User: The target here is an anti-sigma factor antagonist, possibly just one domain of it, and the binder is a minibinder of 66 residues. What is this protein, and where on it does the binder sit?
Target sequence: MSFVQNPLSVEVTLPREDTALVTVGGYLDIDTATEFQHHLANQLHHGRRHFLLDLSAVPFMDSSGMNIVLRVYQETRELSGSVHVIAPTPAVRRVLDLTGVSLTVPVWADAEQALAQLDGRREPQVPAARQEPGARQEPEAGPGAEPGTGADD
Starting binder: MLSKKEKKEILKELIKRLKKESPPTYKKIKKEIKKPKESEKQQENLFEIAQLAFETRKNIYKKEYS

Predicted structure:
């Protein structure tokens, strides 16, 4: 084993052929951003268009790490894909909210909610703001709405 | 490579633009950095990320509007 400063762990699974669930551990900062970018770029190269970034094991993210997230967001959008943040830690969630990144990149408590959106339960929603994501975080009035809570119903 | 002085000047312009173009975001960040223990590095990080988020929305709008 060698000493690696600020090690980054990245695990990728494919819940769908075009969708990568990317589980990240460690710091996303200037020391790790290039490696992080490489992992995401590799998935784009292999045809992934939708990214679920599980940040539940990321205690810290600075502008270098966020830059990668936002660049991949732009790249995937040009390909009719998407980027979603899953389960950010409280510290990362605070940064996302204070800076307005969460207004651009949707944030979900778990991957299944994001996958439900991708499976068409919340159909591509260029005007999706009308479906009232509200405080409840669900449903669009379209097909595939989940029972029980406001926006889904 | 930019000097530290040049980076500070860029940050000043970034903050000025953010204050004008997204007052609610600027106000949230400014309130947070008044806390006694917020480091200078953390303050820079918040403003840098806010600028990245703003530029991302602007780039998306420009591409989709055109």

Model: It is a bacterial regulator that binds an anti-sigma factor, which frees a sigma factor to switch on genes. The binder covers two target helices, S63 to R77 and E78 on one side and R94 to T104 on the other, plus the loop residues F60 to D62 and G100. Structures and outcomes alike are computed from interface scoring; none is measured in an experiment.

In the starting model, two binder helices do the work. From helix 2, T25 touches the target's T99, K28 lies against L98, and E32 pairs with R94. From helix 3, I49 nestles among D62, S63, M66 and T99, with A50 on T99, L52 on S63 and N67, and A53 on V101. E48 hydrogen-bonds to S63. Further along, T56 and I60 reach Y73 and Q74, N59 hydrogen-bonds to Q74, and K63 and E64 form salt bridges with E78 and R77.

User: Start with helix 2. What's the binding verdict on K to F at position 28?

Model: Unfavorable: much weaker predicted binding, so the starting design remains the incumbent. The binder's K28 rests along the target's L98, while F28 gets no placement the model can trust. A plausible reason is that a bulky, uncharged ring fits this spot less well than lysine's slim, flexible chain.

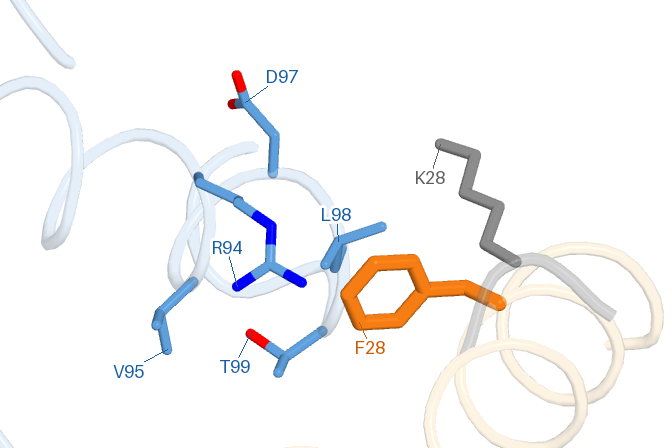
K to F at position 28, with the variant laid onto the earlier design's pose: old side chain gray, new one orange, and target residues R94, V95, D97, L98 and T99 blue. Throughout, dashed lines are the polar contacts of just the one model drawn; the discussion ignores those that don't recur across predictions.

User: Would the variant with E to I at position 38, in a binder loop, outcompete the incumbent?

Model: Yes, plausibly it would: it is predicted to bind better, and it becomes the incumbent. The mutation swaps a negative charge for a greasy side chain, yet neither E38 nor I38 holds a steady contact with the target. The contacts leave the gain unexplained.

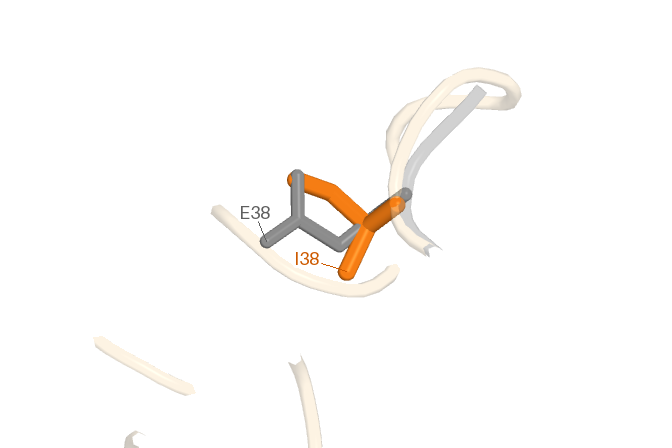
E to I at position 38, with the old binder laid onto the new pose; no target residue is close enough to be drawn.

User: Would S to D at position 22, in another binder loop, likely compromise the hold on the target?

Model: Unlikely; the hold is predicted to tighten, and D22 is carried forward. This mutation adds a negative charge where there was a small neutral side chain. Neither version touches the target steadily, so the interface itself offers no reason for the improvement.

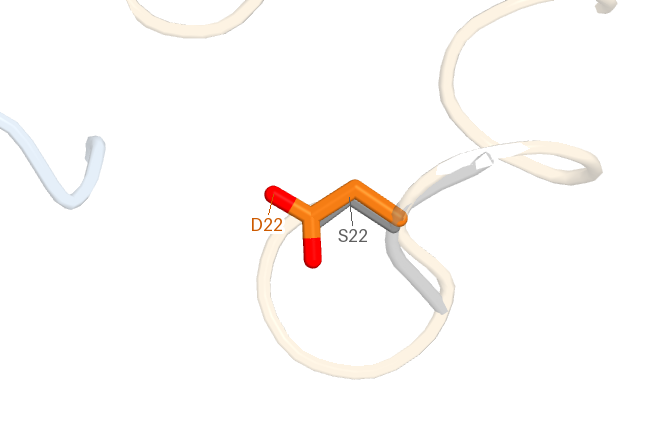
S to D at position 22, with the old binder laid onto the new pose; no target residue is close enough to be drawn.

User: What's the verdict on a double variant, Y to D at position 26 in helix 2 and K to F at position 63 in helix 3?

Model: Unfavorable: much weaker predicted binding, and the incumbent stands. K63 both lies against the target's E78 and forms a salt bridge with it; F63 keeps the touch but, having no charge, loses the bridge. Position 26 has no steady target contact either way. The whole pose also shifts, and helix 2 loses T25's contact with T99, K28's hydrogen bond to the backbone of D97 and E32's salt bridge with R94. The lost charge pairing may contribute, but the two mutations can't be separated.

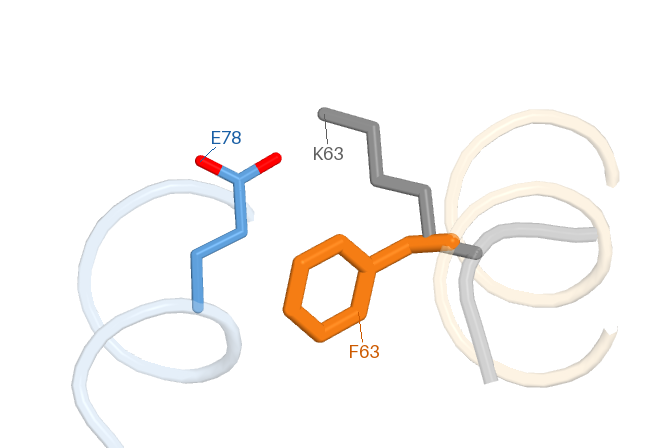
K to F at position 63, beside target residue E78.

User: Would T to V at position 56, in the middle of the helix 3 contact surface, outcompete the incumbent?

Model: No, plausibly it would lose: binding is predicted to be weaker, and T56 stays. The two side chains are close in size, and V56 still meets the target's L70, Y73 and Q74. What changes is that valine has no hydroxyl, the pose moves, and the neighboring N59 drops its hydrogen bond to Q74. The loss of polarity next to Q74 may matter here.

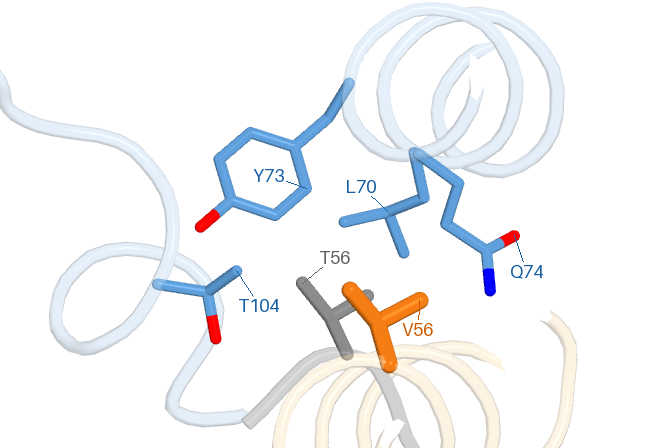
T to V at position 56, with the old binder laid onto the new pose, near target residues L70, Y73, Q74 and T104.

User: Would T to I at position 25 together with E to Q at position 48 likely compromise the hold?

Model: Unlikely; the hold is predicted to tighten, and both mutations join the incumbent. I25 still covers the target's T99, now with a larger, greasier side chain. Q48 keeps the hydrogen bond to S63 without the negative charge and also lies against that serine. I29 newly touches T99, although K28 loses its hydrogen bond to the backbone of D97. Added greasy surface around T99 may help, but neither mutation can claim the credit alone.

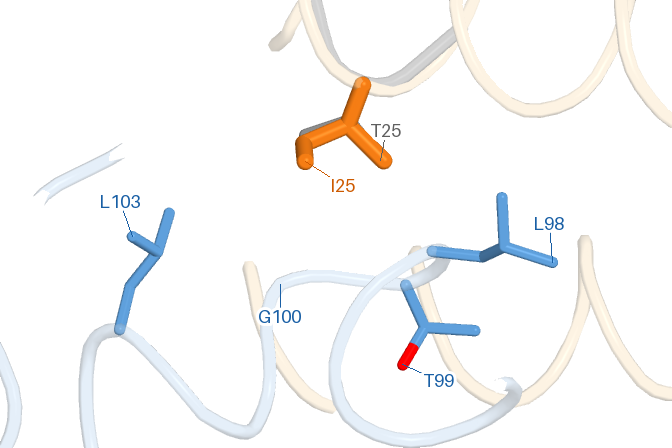
T to I at position 25, with the old binder laid onto the new pose, near target residues L98, T99, G100 and L103.

User: What's the verdict on I to K at position 49 with A to V at position 53, both on the target-facing side of helix 3?

Model: Unfavorable: far weaker binding is predicted, and neither mutation is kept. I49 sits among the target's D62, S63, M66 and T99, and A53 rests on V101. With K49 and V53 in place, the model finds no dependable position for either side chain. A charged lysine is probably a poor substitute for isoleucine in a partly greasy pocket, though V53 could share the blame.

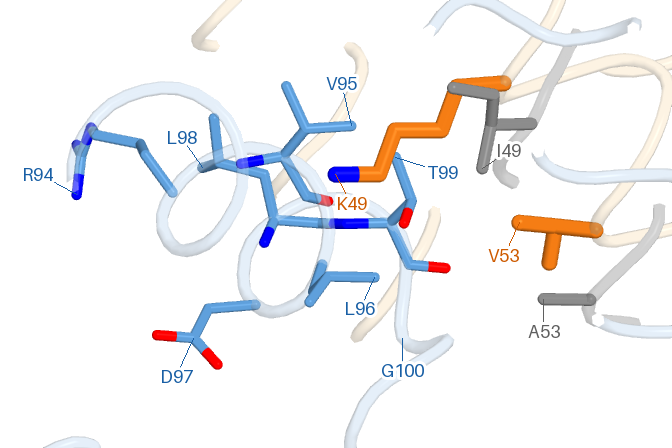
I to K at position 49 and A to V at position 53, with the variant laid onto the earlier design's pose, near target residues R94 to G100.

User: Would N to H at position 59 plus I to V at position 60, toward the far end of helix 3, outcompete the incumbent?

Model: Plausibly not; they are predicted to be evenly matched, and the incumbent is retained. H59 trades N59's hydrogen bond to the target's Q74 for simple contact with it. V60, one carbon shorter than isoleucine, only grazes Y73 and R77 and no longer reaches Q74. This pair of changes seems tolerable, though the contacts alone would have suggested a small loss.

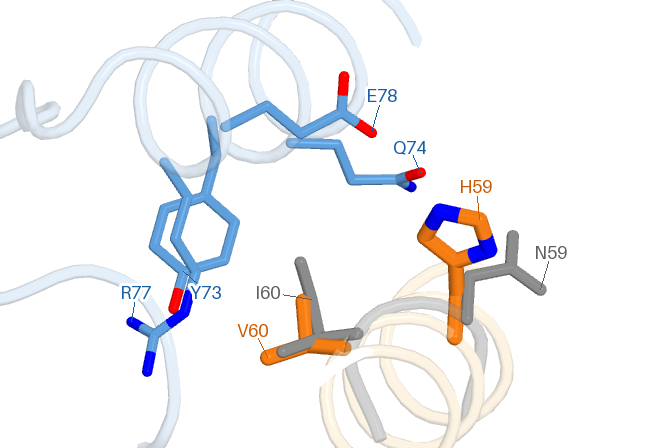
N to H at position 59 and I to V at position 60, near target residues Y73, Q74, R77 and E78.

User: Would Q to E at position 42 and I to P at position 49 likely compromise the hold?

Model: Yes, likely compromising it badly, by prediction; the incumbent keeps Q42 and I49. Position 42 has no steady target contact before or after. P49 still meets S63 and M66 but gives up D62 and T99. Around it, Q48 switches its hydrogen bond from S63 to N67, I29 leaves T99, and T56 leaves L70, while L52 and A53 move onto L70. Proline is a poor fit inside a helix, which may explain the rearrangement, though E42 came along with it.

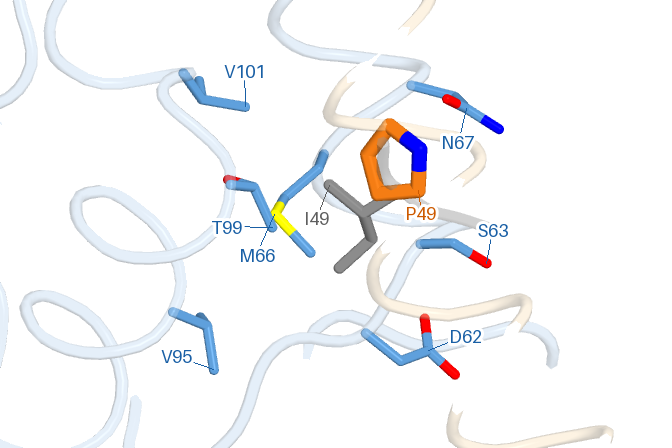
I to P at position 49, near target residues D62, S63, M66, N67, V95, T99 and V101.

User: What's the verdict on E to L at position 21, in helix 1, with P to E at position 36, in helix 2?

Model: Favorable: stronger predicted binding, and both mutations are carried forward. Neither position touches the target steadily, before or after. Elsewhere, K28 regains its hydrogen bond to the backbone of D97, and K35 no longer sits near the like-charged R94, while I29 gives up T99. Less repulsion at R94 may contribute, but nothing shows which mutation matters more.

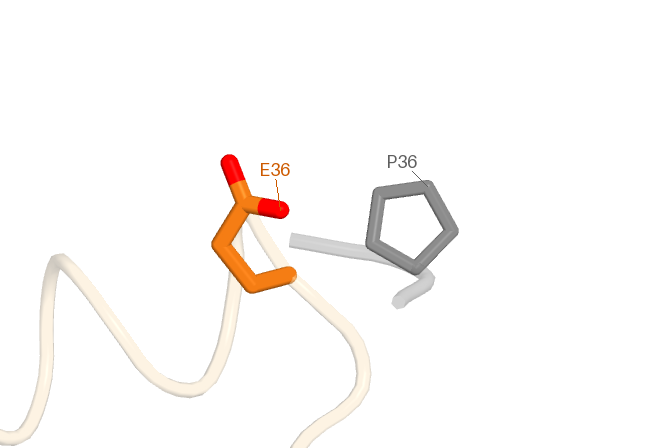
P to E at position 36, with the old binder laid onto the new pose; no target residue is close enough to be drawn.

User: Would A to G at position 50 with L to E at position 52, both in helix 3, outcompete the incumbent?

Model: No, plausibly it would lose by a wide margin, so the incumbent is unchanged. A50 rests on the target's T99, and G50 only brushes it. L52 lies against N67, whereas E52 makes just faint contact with S63, N67 and L70. The pose shifts too, costing K28's bond to D97, N59's bond to Q74 and K63's contact with E78. Putting a charge where a greasy side chain sat is a likely problem, but this variant alone can't separate it from the glycine.

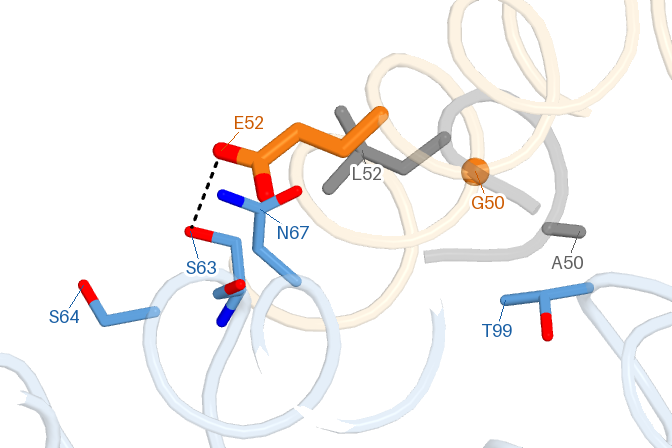
A to G at position 50 and L to E at position 52, with the old binder laid onto the new pose, near target residues S63, S64, N67 and T99.

User: Would K to L at position 4, in helix 1, and Q to L at position 51, in helix 3, likely compromise the hold?

Model: Unlikely; the hold is predicted to stay about the same, and the incumbent remains. Both mutations replace a polar side chain with a greasy one, but neither position has a steady target contact in either version. The one recorded change at the interface is that I60 loses touch with Q74, with no clear effect on the result.

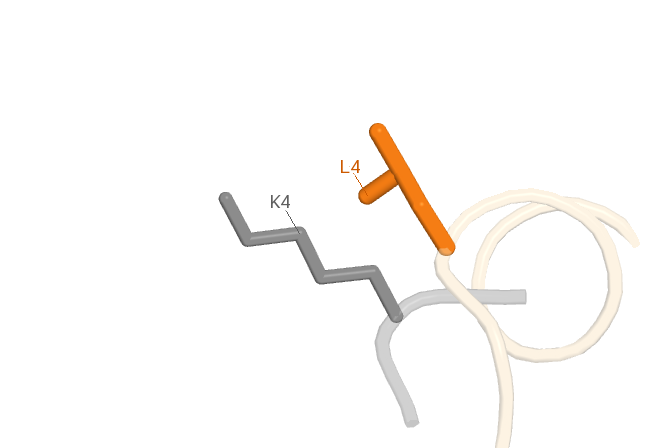
K to L at position 4; no target residue is close enough to be drawn.

User: What's the verdict on Y to R at position 26 with Q to H at position 48?

Model: Unfavorable: weaker predicted binding, and the incumbent keeps Y26 and Q48. H48 preserves both the hydrogen bond and the contact with the target's S63, and position 26 touches nothing steadily. The visible losses are indirect: K28's bond to the backbone of D97 and L46's contact with L98, against a new contact from R57 to T104. Those losses fit the result, but which mutation causes them is unclear.

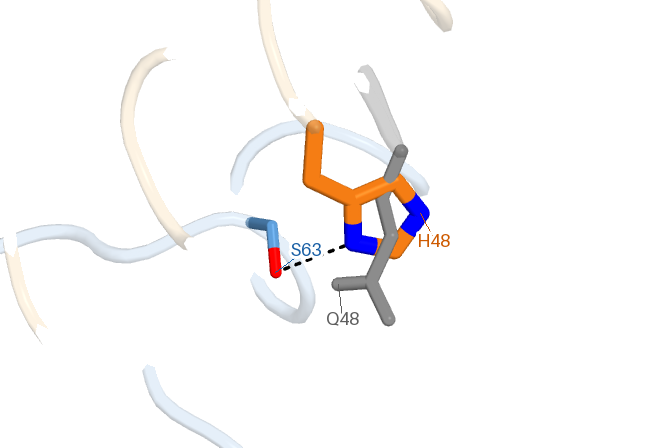
Q to H at position 48, beside target residue S63.

User: Would K to A at position 41, near the start of helix 3, outcompete the incumbent?

Model: Plausibly not; the two are predicted to be evenly matched, and K41 stays. Alanine removes a long, positively charged side chain, but that chain makes no steady contact with the target. Trimming it therefore costs the interface nothing visible.

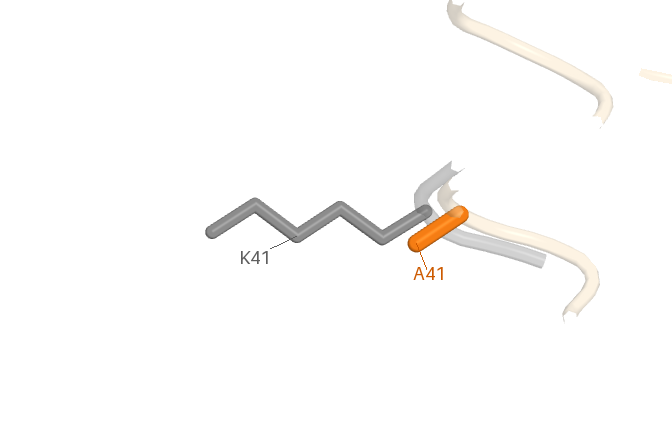
K to A at position 41; no target residue is close enough to be drawn.

User: Would A to N at position 50 likely compromise the hold?

Model: Yes, likely compromising it severely, by prediction, so A50 stays. On paper N50 does more than alanine: it still touches the target's T99 and adds a hydrogen bond to that residue's backbone. Yet K28 loses both its bond to the backbone of D97 and its contact with L98. The likely reason is size: a larger, polar side chain may crowd a close spot and disturb helix 2's grip.

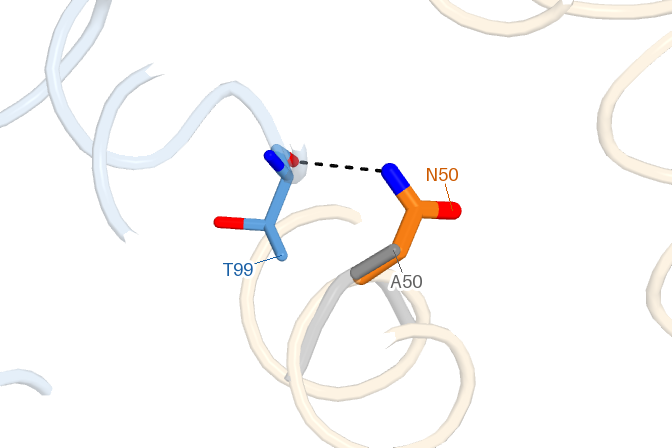
A to N at position 50, beside target residue T99.

User: What's the verdict on R to I at position 17, in helix 1, with A to G at position 50?

Model: Indifferent: no real change in predicted binding, and the incumbent is kept. G50 only skims the target's T99, and position 17 has no steady contact either way. The pose shifts, and I29 picks up T99, which may offset what the smaller glycine gives up. In this pairing, at least, position 50 tolerates losing its side chain.

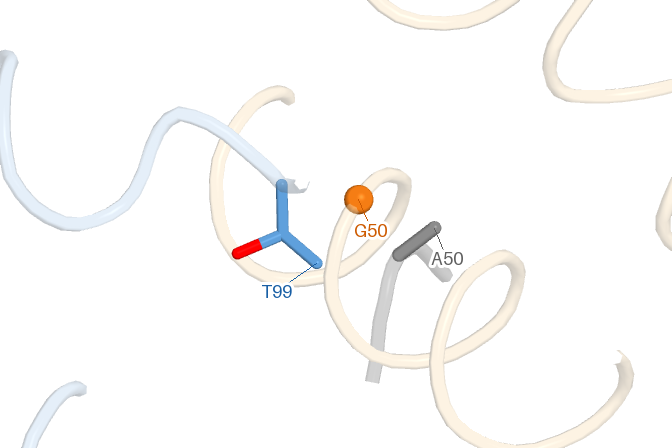
A to G at position 50, beside target residue T99.

User: Would K to R at position 34, in helix 2, outcompete the incumbent?

Model: Plausibly not; they are predicted to be evenly matched, and K34 stays. Lysine and arginine are both long and positively charged, and neither has a steady target contact here. A conservative swap away from the interface gives little reason to expect a change.

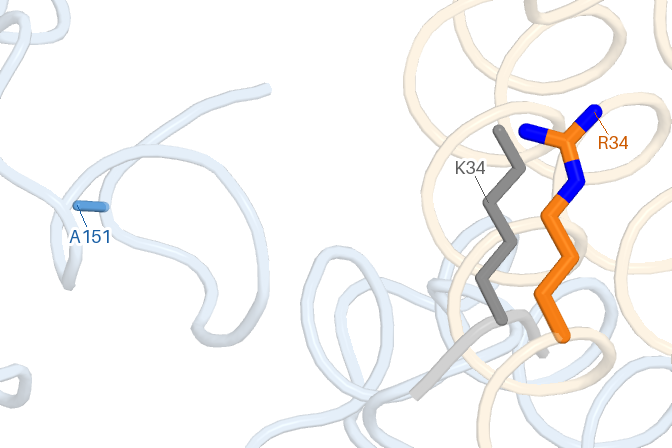
K to R at position 34, with target residue A151 drawn.

User: So which design comes out on top, and how does it hold the target?

Model: The best is the incumbent carrying L21, D22, I25, E36, I38 and Q48, predicted to bind far better than the starting design. I25 and A50 cover the target's T99, K28 bonds to the backbone of D97 and lies on L98, and Q48 bonds to S63. The I49 pocket and the salt bridges from K63 to E78 and E64 to R77 remain.
Final binder: MLSKKEKKEILKELIKRLKKLDPPIYKKIKKEIKKEKISEKQQENLFQIAQLAFETRKNIYKKEYS

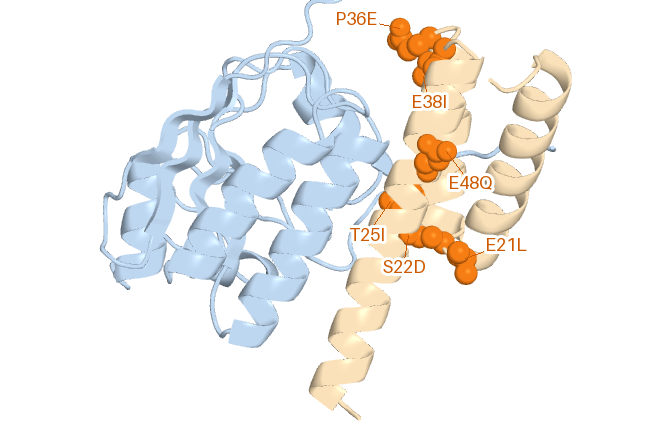
The whole final complex, target pale blue and binder pale orange, with the side chains that differ from the start as orange spheres.

User: What does this target want from a binder?

Model: The predictions favor a greasy side chain at position 49, facing D62, S63, M66 and T99; lysine and proline both fare badly there, though each came with a second mutation. Position 50, against T99, wants to be small: alanine works, glycine holds even alongside I17, and asparagine fails. That makes E52 the likelier culprit in the variant pairing it with G50, so a greasy residue at 52, near N67, looks safer.

Keep lysine at 28 for L98 and the backbone of D97, and threonine rather than valine at 56, beside L70, Y73 and Q74. At 63, a positive charge suits E78, though F63 was tested only with D26. An uncharged hydrogen-bonding Q48 suits S63, and a greasy I25 suits T99, but those two gains arrived together. Positions 59 and 60 seem more forgiving.

Avoid charges in the greasy patches, bulk at 50 and proline within helix 3. Positions away from the target deserve attention too: I38 and D22 each help in the predictions for reasons the contacts don't reveal, while changes at 34 and 41 make little difference. Whether any of these designs really binds is still unknown.